Engineer: This site mixes exposed valines and leucines with lysines, aspartates and a histidine, so a binder has to cover nonpolar surface while accommodating the charges beside it. The target is a HEAT repeat domain-containing protein from Bacillaceae, possibly just one domain of it, and the binder is a helical minibinder of 91 residues.

Target sequence: MIVDGLGKFKDKKVIPVLVGLLEDKDVQGHALSALSKFKEPELITYIKPFVNHEITWIRYIAKRAISKLKKLSKE

Starting binder: QSLREVKSELLNVIDQNPGNSMAQAAAAMLAIDLSEAEEKGGEKKERKLKAVAEEAIAVASVPPTTDEERKKRRRQFMKLADKADEILDEQ

Structure prediction before any mutation:
Amino acid sequence: MIVDGLGKFKDKKVIPVLVGLLEDKDVQGHALSALSKFKEPELITYIKPFVNHEITWIRYIAKRAISKLKKLSKE
Amino acid sequence: QSLREVKSELLNVIDQNPGNSMAQAAAAMLAIDLSEAEEKGGEKKERKLKAVAEEAIAVASVPPTTDEERKKRRRQFMKLADKADEILDEQ
Repeated sequence: MIVDGLGKFKDKKVIPVLVGLLEDKDVQGHALSALSKFKEPELITYIKPFVNHEITWIRYIAKRAISKLKKLSKE
Repeated sequence: QSLREVKSELLNVIDQNPGNSMAQAAAAMLAIDLSEAEEKGGEKKERKLKAVAEEAIAVASVPPTTDEERKKRRRQFMKLADKADEILDEQ
């Protein structure tokens, strides 16, 4: 299903790629940021483990991403 | 080259570069940022992001053959992703 509204990018095949990139320390911050832009509440499951990440800015991005995605799930 | 065509090429970069995580991350970020600029960013941001995307596509078109080339390409893609974020944040 393609999500409309704030999450306008419709090619959801990048989501599995970004989820896989979360395991790569070189790009995990970029992947988290990109995932937060999809406006897909289901992504909370993949992002949650990073709220306790050892690196502070990774934790910050993960927490903000979850906050944004939870807002979409309540709409 | 239209925005639709550029976005399609970015998806091709993702599909055709398994094992190049920075290229895949940069292409995904650019595709998403282009869609956001198209929706609400304005023509100037669209044009700038399109140019960055076209450069990323060009860099991805020639696979590296050595580890040193892979490291250089990784730095190139990181700079392109960072530039996309800067453009999206402009006034």

How do the two meet?

Analyst: Every structure and binding effect here is computed by a predictive model, and none is measured. I mark the target's residues as such; the rest are the binder's. On helix 1, L11 and I14 rest against target F9 and V17, and D15 pairs with target K13. On helix 2, S21 hydrogen-bonds to target D24 and joins M22 and A25 around target V27. A28 meets target L18, M29 meets target H30, and I32 lies against target K37 and F38. D33, along with D85 of helix 4, forms salt bridges to target K37.

Engineer: What happens in the first trial, D15L/A28G?

Analyst: It is a large predicted loss, with no reliable placement of the binder. Leucine cannot keep the salt bridge to target K13, while glycine removes the methyl group against target L18 and tends to loosen helices. Either could be responsible.

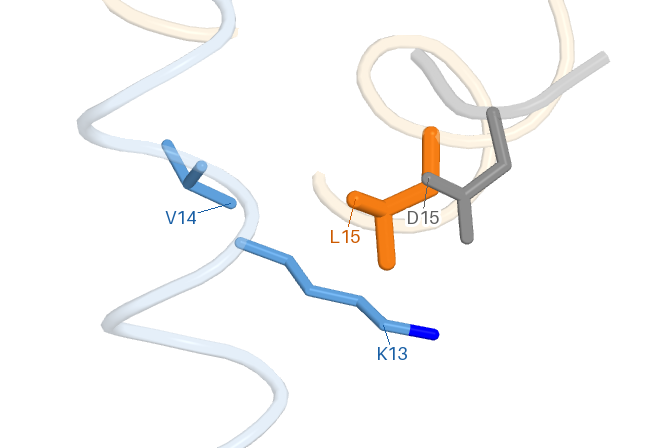
D15L near target K13 and V14, with the old side chain gray, the new one orange and target residues blue. These views use one predicted model apiece and draw its polar contacts as dashes; some don't hold up in repeat predictions, and the text doesn't count them.

Engineer: And A25P/A28M, both in helix 2?

Analyst: This is expected to be a much weaker binder than the start, and its position is uncertain. Proline may distort the helix beside target V27, and methionine may be too long for alanine's place against target L18.

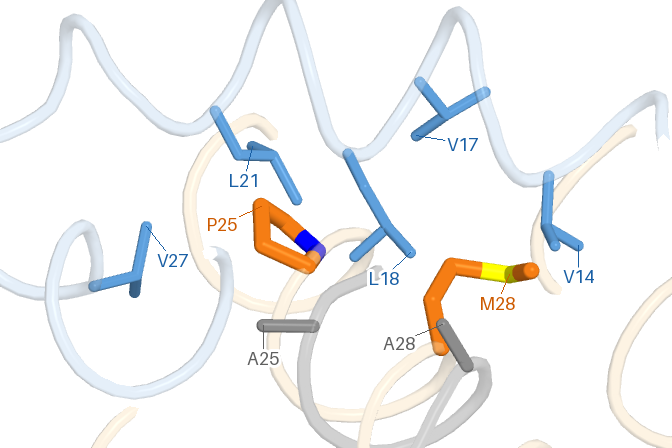
A25P/A28M overlaid on the earlier pose, with target V14, V17, L18, L21 and V27.

Engineer: What about A25K/D33H/E39Y?

Analyst: It is computed to be strongly unfavorable, and no dependable complex emerges. Lysine brings charge next to nonpolar target V27, and histidine gives up the negative charge that pairs with target K37. E39 has no regular partner to lose. The start remains the running best.

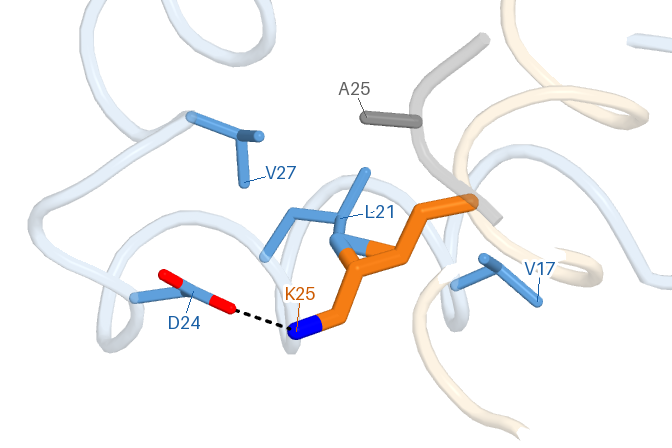
A25K with target V17, L21, D24 and V27.

Engineer: How does E39R/K72R fare?

Analyst: It is a better predicted binder and becomes the running best. The replaced residues do not explain why: R39 on helix 2 lies near the like charge of target K39, and position 72 on helix 4 has no consistent contact before or after. Elsewhere, D82 gains a hydrogen bond to target H30, which may contribute.

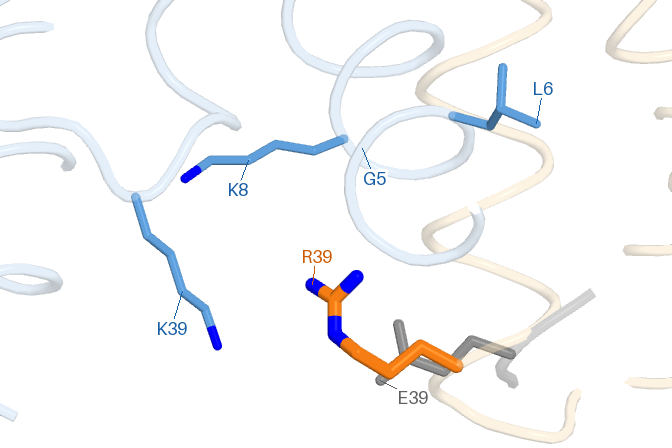
E39R with target G5, L6, K8 and K39.

Engineer: What does E36K/A81F do from there?

Analyst: It gives a predicted loss. Position 36 only grazes target K37 with either charge. On helix 4, phenylalanine turns alanine's faint contact with target H30 into fuller packing, but the D82 hydrogen bond to that histidine disappears, perhaps a poor exchange.

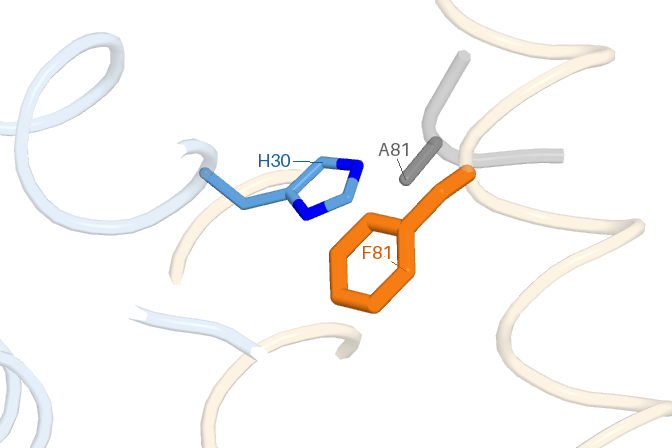
A81F beside target H30.

Engineer: And S21E/I32M?

Analyst: That is a far poorer predicted binder, without a trustworthy bound arrangement. Glutamate puts a negative charge where serine hydrogen-bonds to acidic target D24. In the running best, I32 nestles among target V14, A34, K37 and F38, where a longer, more flexible methionine may fit less well.

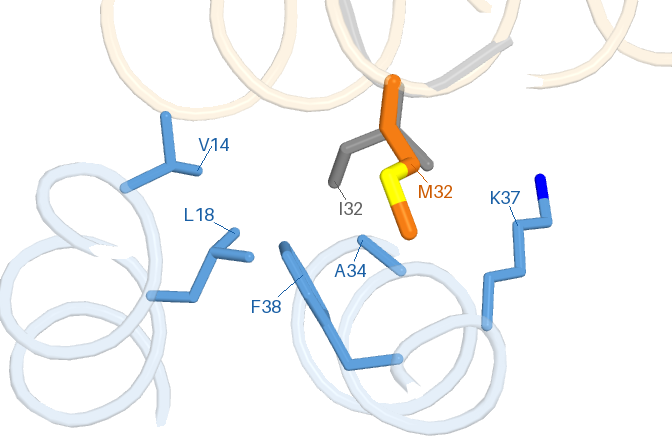
I32M overlaid on the earlier pose, with target V14, L18, A34, K37 and F38.

Engineer: What comes of I14L/Q24M?

Analyst: A large predicted loss. Both original residues lean against target V17, from helices 1 and 2. Altered branching or the loss of glutamine's polar tip might matter, but the variant's placement is too uncertain to say.

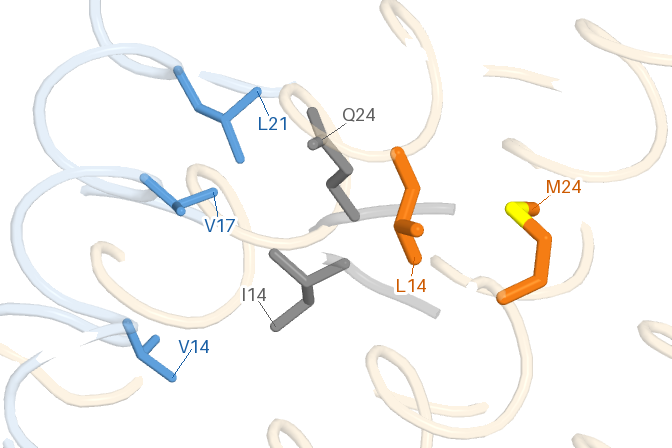
I14L/Q24M overlaid on the earlier pose, with target V14, V17 and L21.

Engineer: How about D33A/D82E?

Analyst: The pair is computed to be highly unfavorable, leaving the binding geometry unresolved. Alanine cannot form the salt bridge to target K37. Glutamate keeps the charge of D82, but its extra methylene could misalign the hydrogen bond to target H30.

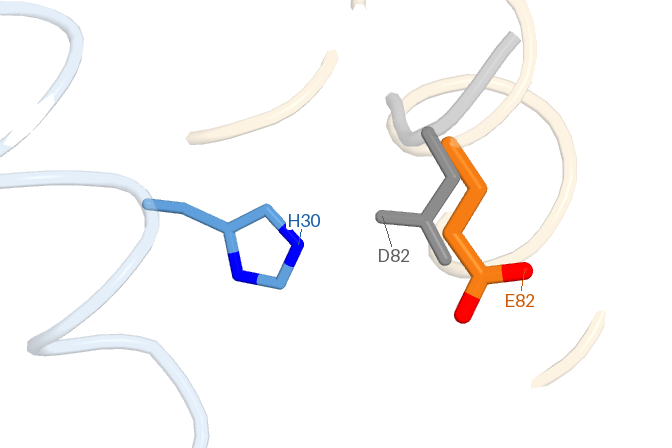
D82E overlaid on the earlier pose, with target H30.

Engineer: And Q24G/I32M/R74K?

Analyst: It is expected to be a much weaker binder, again with no reliable placement. Glycine removes the side chain against target V17, and lysine may not reproduce arginine's packing and salt bridge with target D26. I32M recurs here, so it is suspect, though neither trial isolates it.

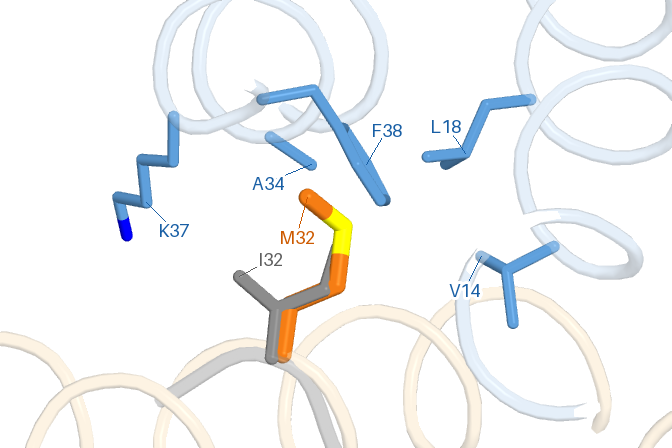
I32M superimposed on the earlier pose, among target V14, L18, A34, K37 and F38.

Engineer: What is the result of M22T/A25V/G42E?

Analyst: A large predicted gain, and all three join E39R/K72R in the running best. Where alanine meets only target V27, V25 reaches target L21, V27 and H30. The shorter T22 largely withdraws from target V27, the binder shifts, and M78 of helix 4 settles against target V27 and H30. Position 42, in a loop, has no lasting contact either way. Fuller nonpolar coverage is a plausible cause, but no single replacement can take the credit.

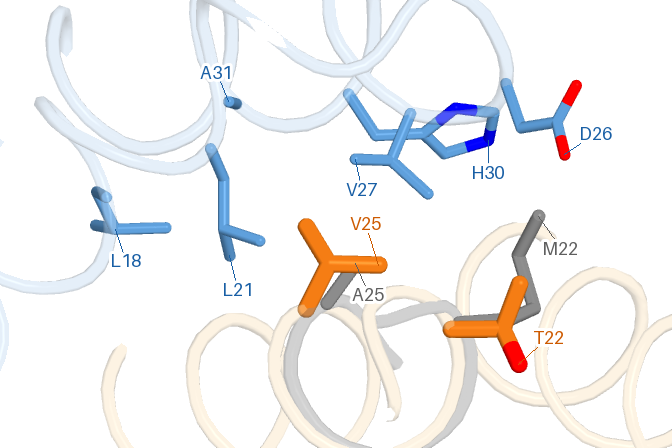
M22T/A25V with target L18, L21, D26, V27, H30 and A31.

Engineer: What about the neighbors A31I/I32V?

Analyst: They are computed to be favorable and are carried forward. I31 brushes target D11 and V14, where alanine has no steady contact. The smaller V32 keeps target K37 and F38 but lets go of target V14 and A34. Meanwhile K7 gains a salt bridge to target D11, A28 reaches target V14, and E36 rests against target K37. Redistributing bulk may let helix 2 seat better.

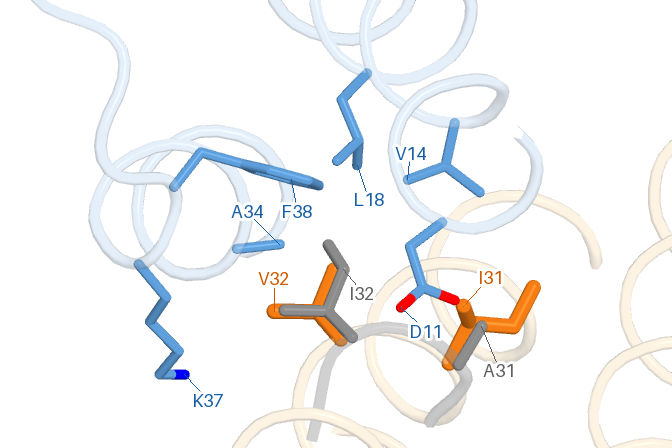
A31I/I32V with target D11, V14, L18, A34, K37 and F38.

Engineer: How does I57R/A81I compare?

Analyst: It is a much poorer predicted binder. I81 presses against target H30, but M78 loses target V27, and the hydrogen bonds from D82 to target H30 and from D85 to target S33 vanish. Position 57 on helix 3 has no regular target contact, though arginine there could disturb the binder's own fold.

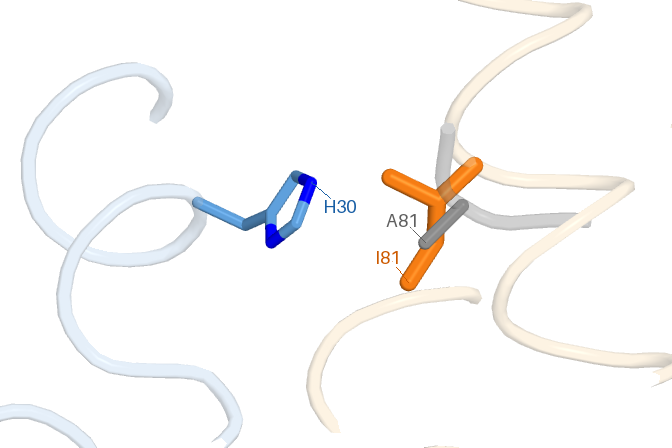
A81I beside target H30.

Engineer: And S8N/A81I?

Analyst: This too is a large predicted loss. Position 8 on helix 1 has no persistent partner in either form, and I81 only skims target H30, as alanine does. Yet the same M78 and D82 contacts go, along with E36 against target K37. Every variant enlarging position 81 loses the D82 hydrogen bond, suggesting that bulk there unsettles helix 4, although each carries another replacement.

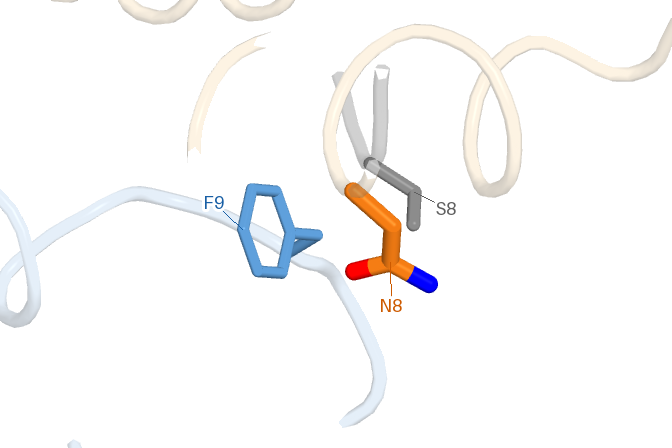
S8N with target F9.

Engineer: What does K7I/M78Y give?

Analyst: It is expected to be a weaker binder. Isoleucine trades the salt bridge with target D11 for packing against target K10, and tyrosine keeps target H30 but loses target V27. E36 also slips off target K37. A regained salt bridge between D15 and target K13 apparently does not compensate.

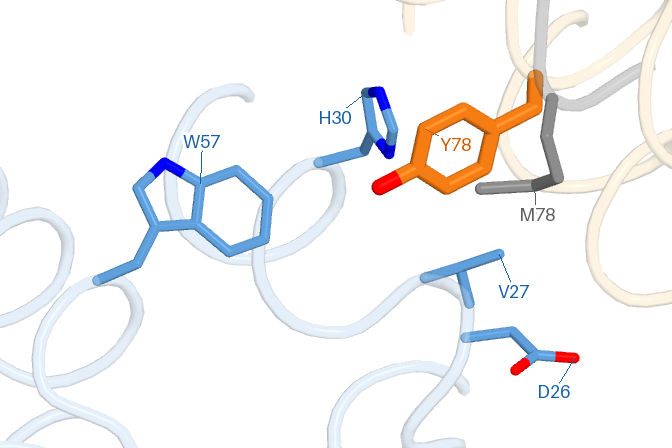
M78Y with target D26, V27, H30 and W57.

Engineer: How about R4L/A28V/V32S?

Analyst: That set is computed to be strongly unfavorable. V28 adds target V17 to its contacts with target V14 and L18, but S32 retains only target F38. V25 loses a contact with target A31, and E36 with target K37, while position 4 stays unengaged. Serine may be too small and polar here, or valine at 28 may prop the helix away.

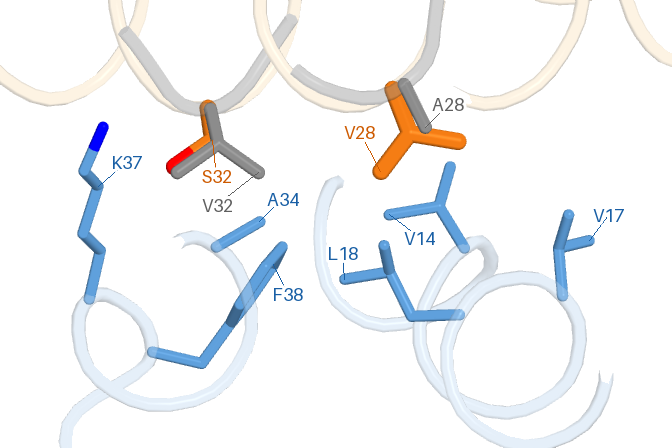
A28V/V32S with target V14, V17, L18, A34, K37 and F38.

Engineer: And T22L/M78E/D85N?

Analyst: The predicted loss is large. Leucine restores packing against target V27, but E78 keeps none of methionine's contacts. Neutral N85 merely grazes target H30, giving up the salt bridge to target K37 and the hydrogen bond to target S33, and E36 also leaves target K37. These losses probably outweigh what leucine adds.

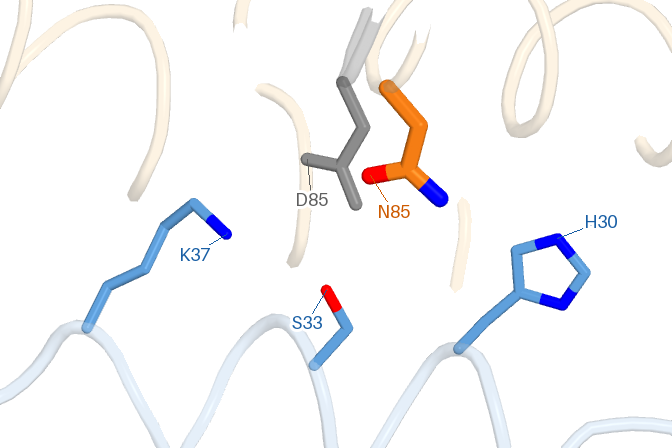
D85N with target H30, S33 and K37.

Engineer: What happens with K7Y/R39K?

Analyst: It is a far poorer predicted binder, with no well-defined docking. Tyrosine lacks the charge to pair with target D11, which offers one explanation. R39K keeps a positive charge at the position near target K39, and its share is unclear.

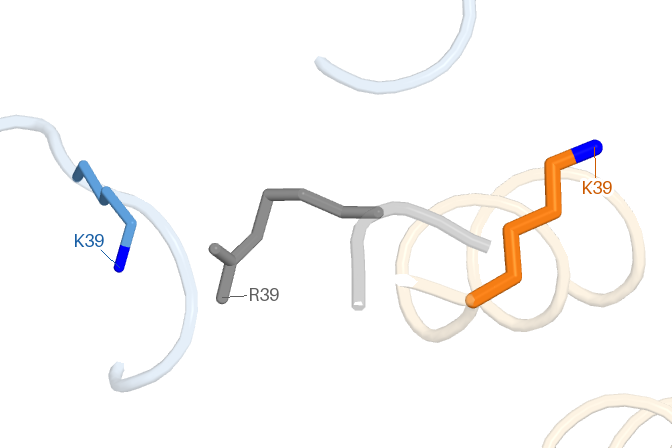
Binder R39K overlaid on the earlier pose, with target K39.

Engineer: Which design is best overall?

Analyst: The one carrying M22T/A25V/A31I/I32V/E39R/G42E/K72R. It is expected to be a much stronger binder than the start, and its interface is confidently predicted.

Final binder: QSLREVKSELLNVIDQNPGNSTAQVAAAMLIVDLSEAERKGEEKKERKLKAVAEEAIAVASVPPTTDEERKRRRRQFMKLADKADEILDEQ

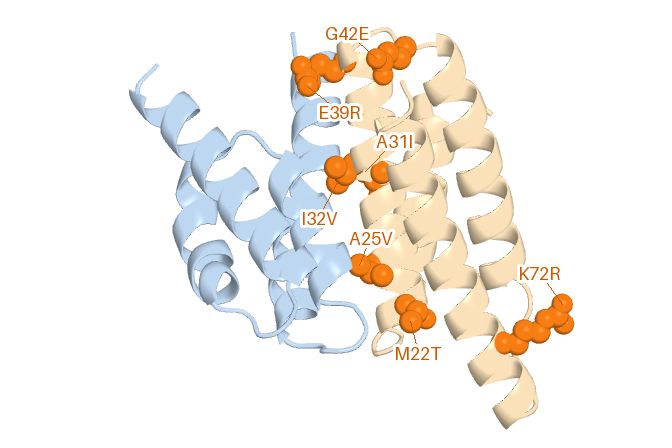
The final complex, with the target pale blue, the binder pale orange and side chains that differ from the start as orange spheres.

Engineer: So what does this target want from a binder?

Analyst: The predictions favor compact nonpolar side chains along helix 2: valine at 25 against target L21, V27, H30 and A31, alanine at 28 against target V14 and L18, and valine at 32 against target K37 and F38. I14 covers target V17, while flexible M29 and M78 lie against target H30, with M78 also reaching target V27.

Around that patch they favor matched polar partners: K7 and S35 for target D11, S21 for target D24, D82 for target H30, and D33 and D85 for target K37, with D85 also bonding to target S33.

Because the replacements come in groups, the cautions are inferences. The predictions disfavor designs with proline or lysine at 25, glycine or larger residues than alanine at 28, methionine or serine at 32, glutamate at 21 or 78, tyrosine at 78, or added bulk at 81, as well as those that remove the charges at 7, 33 or 85.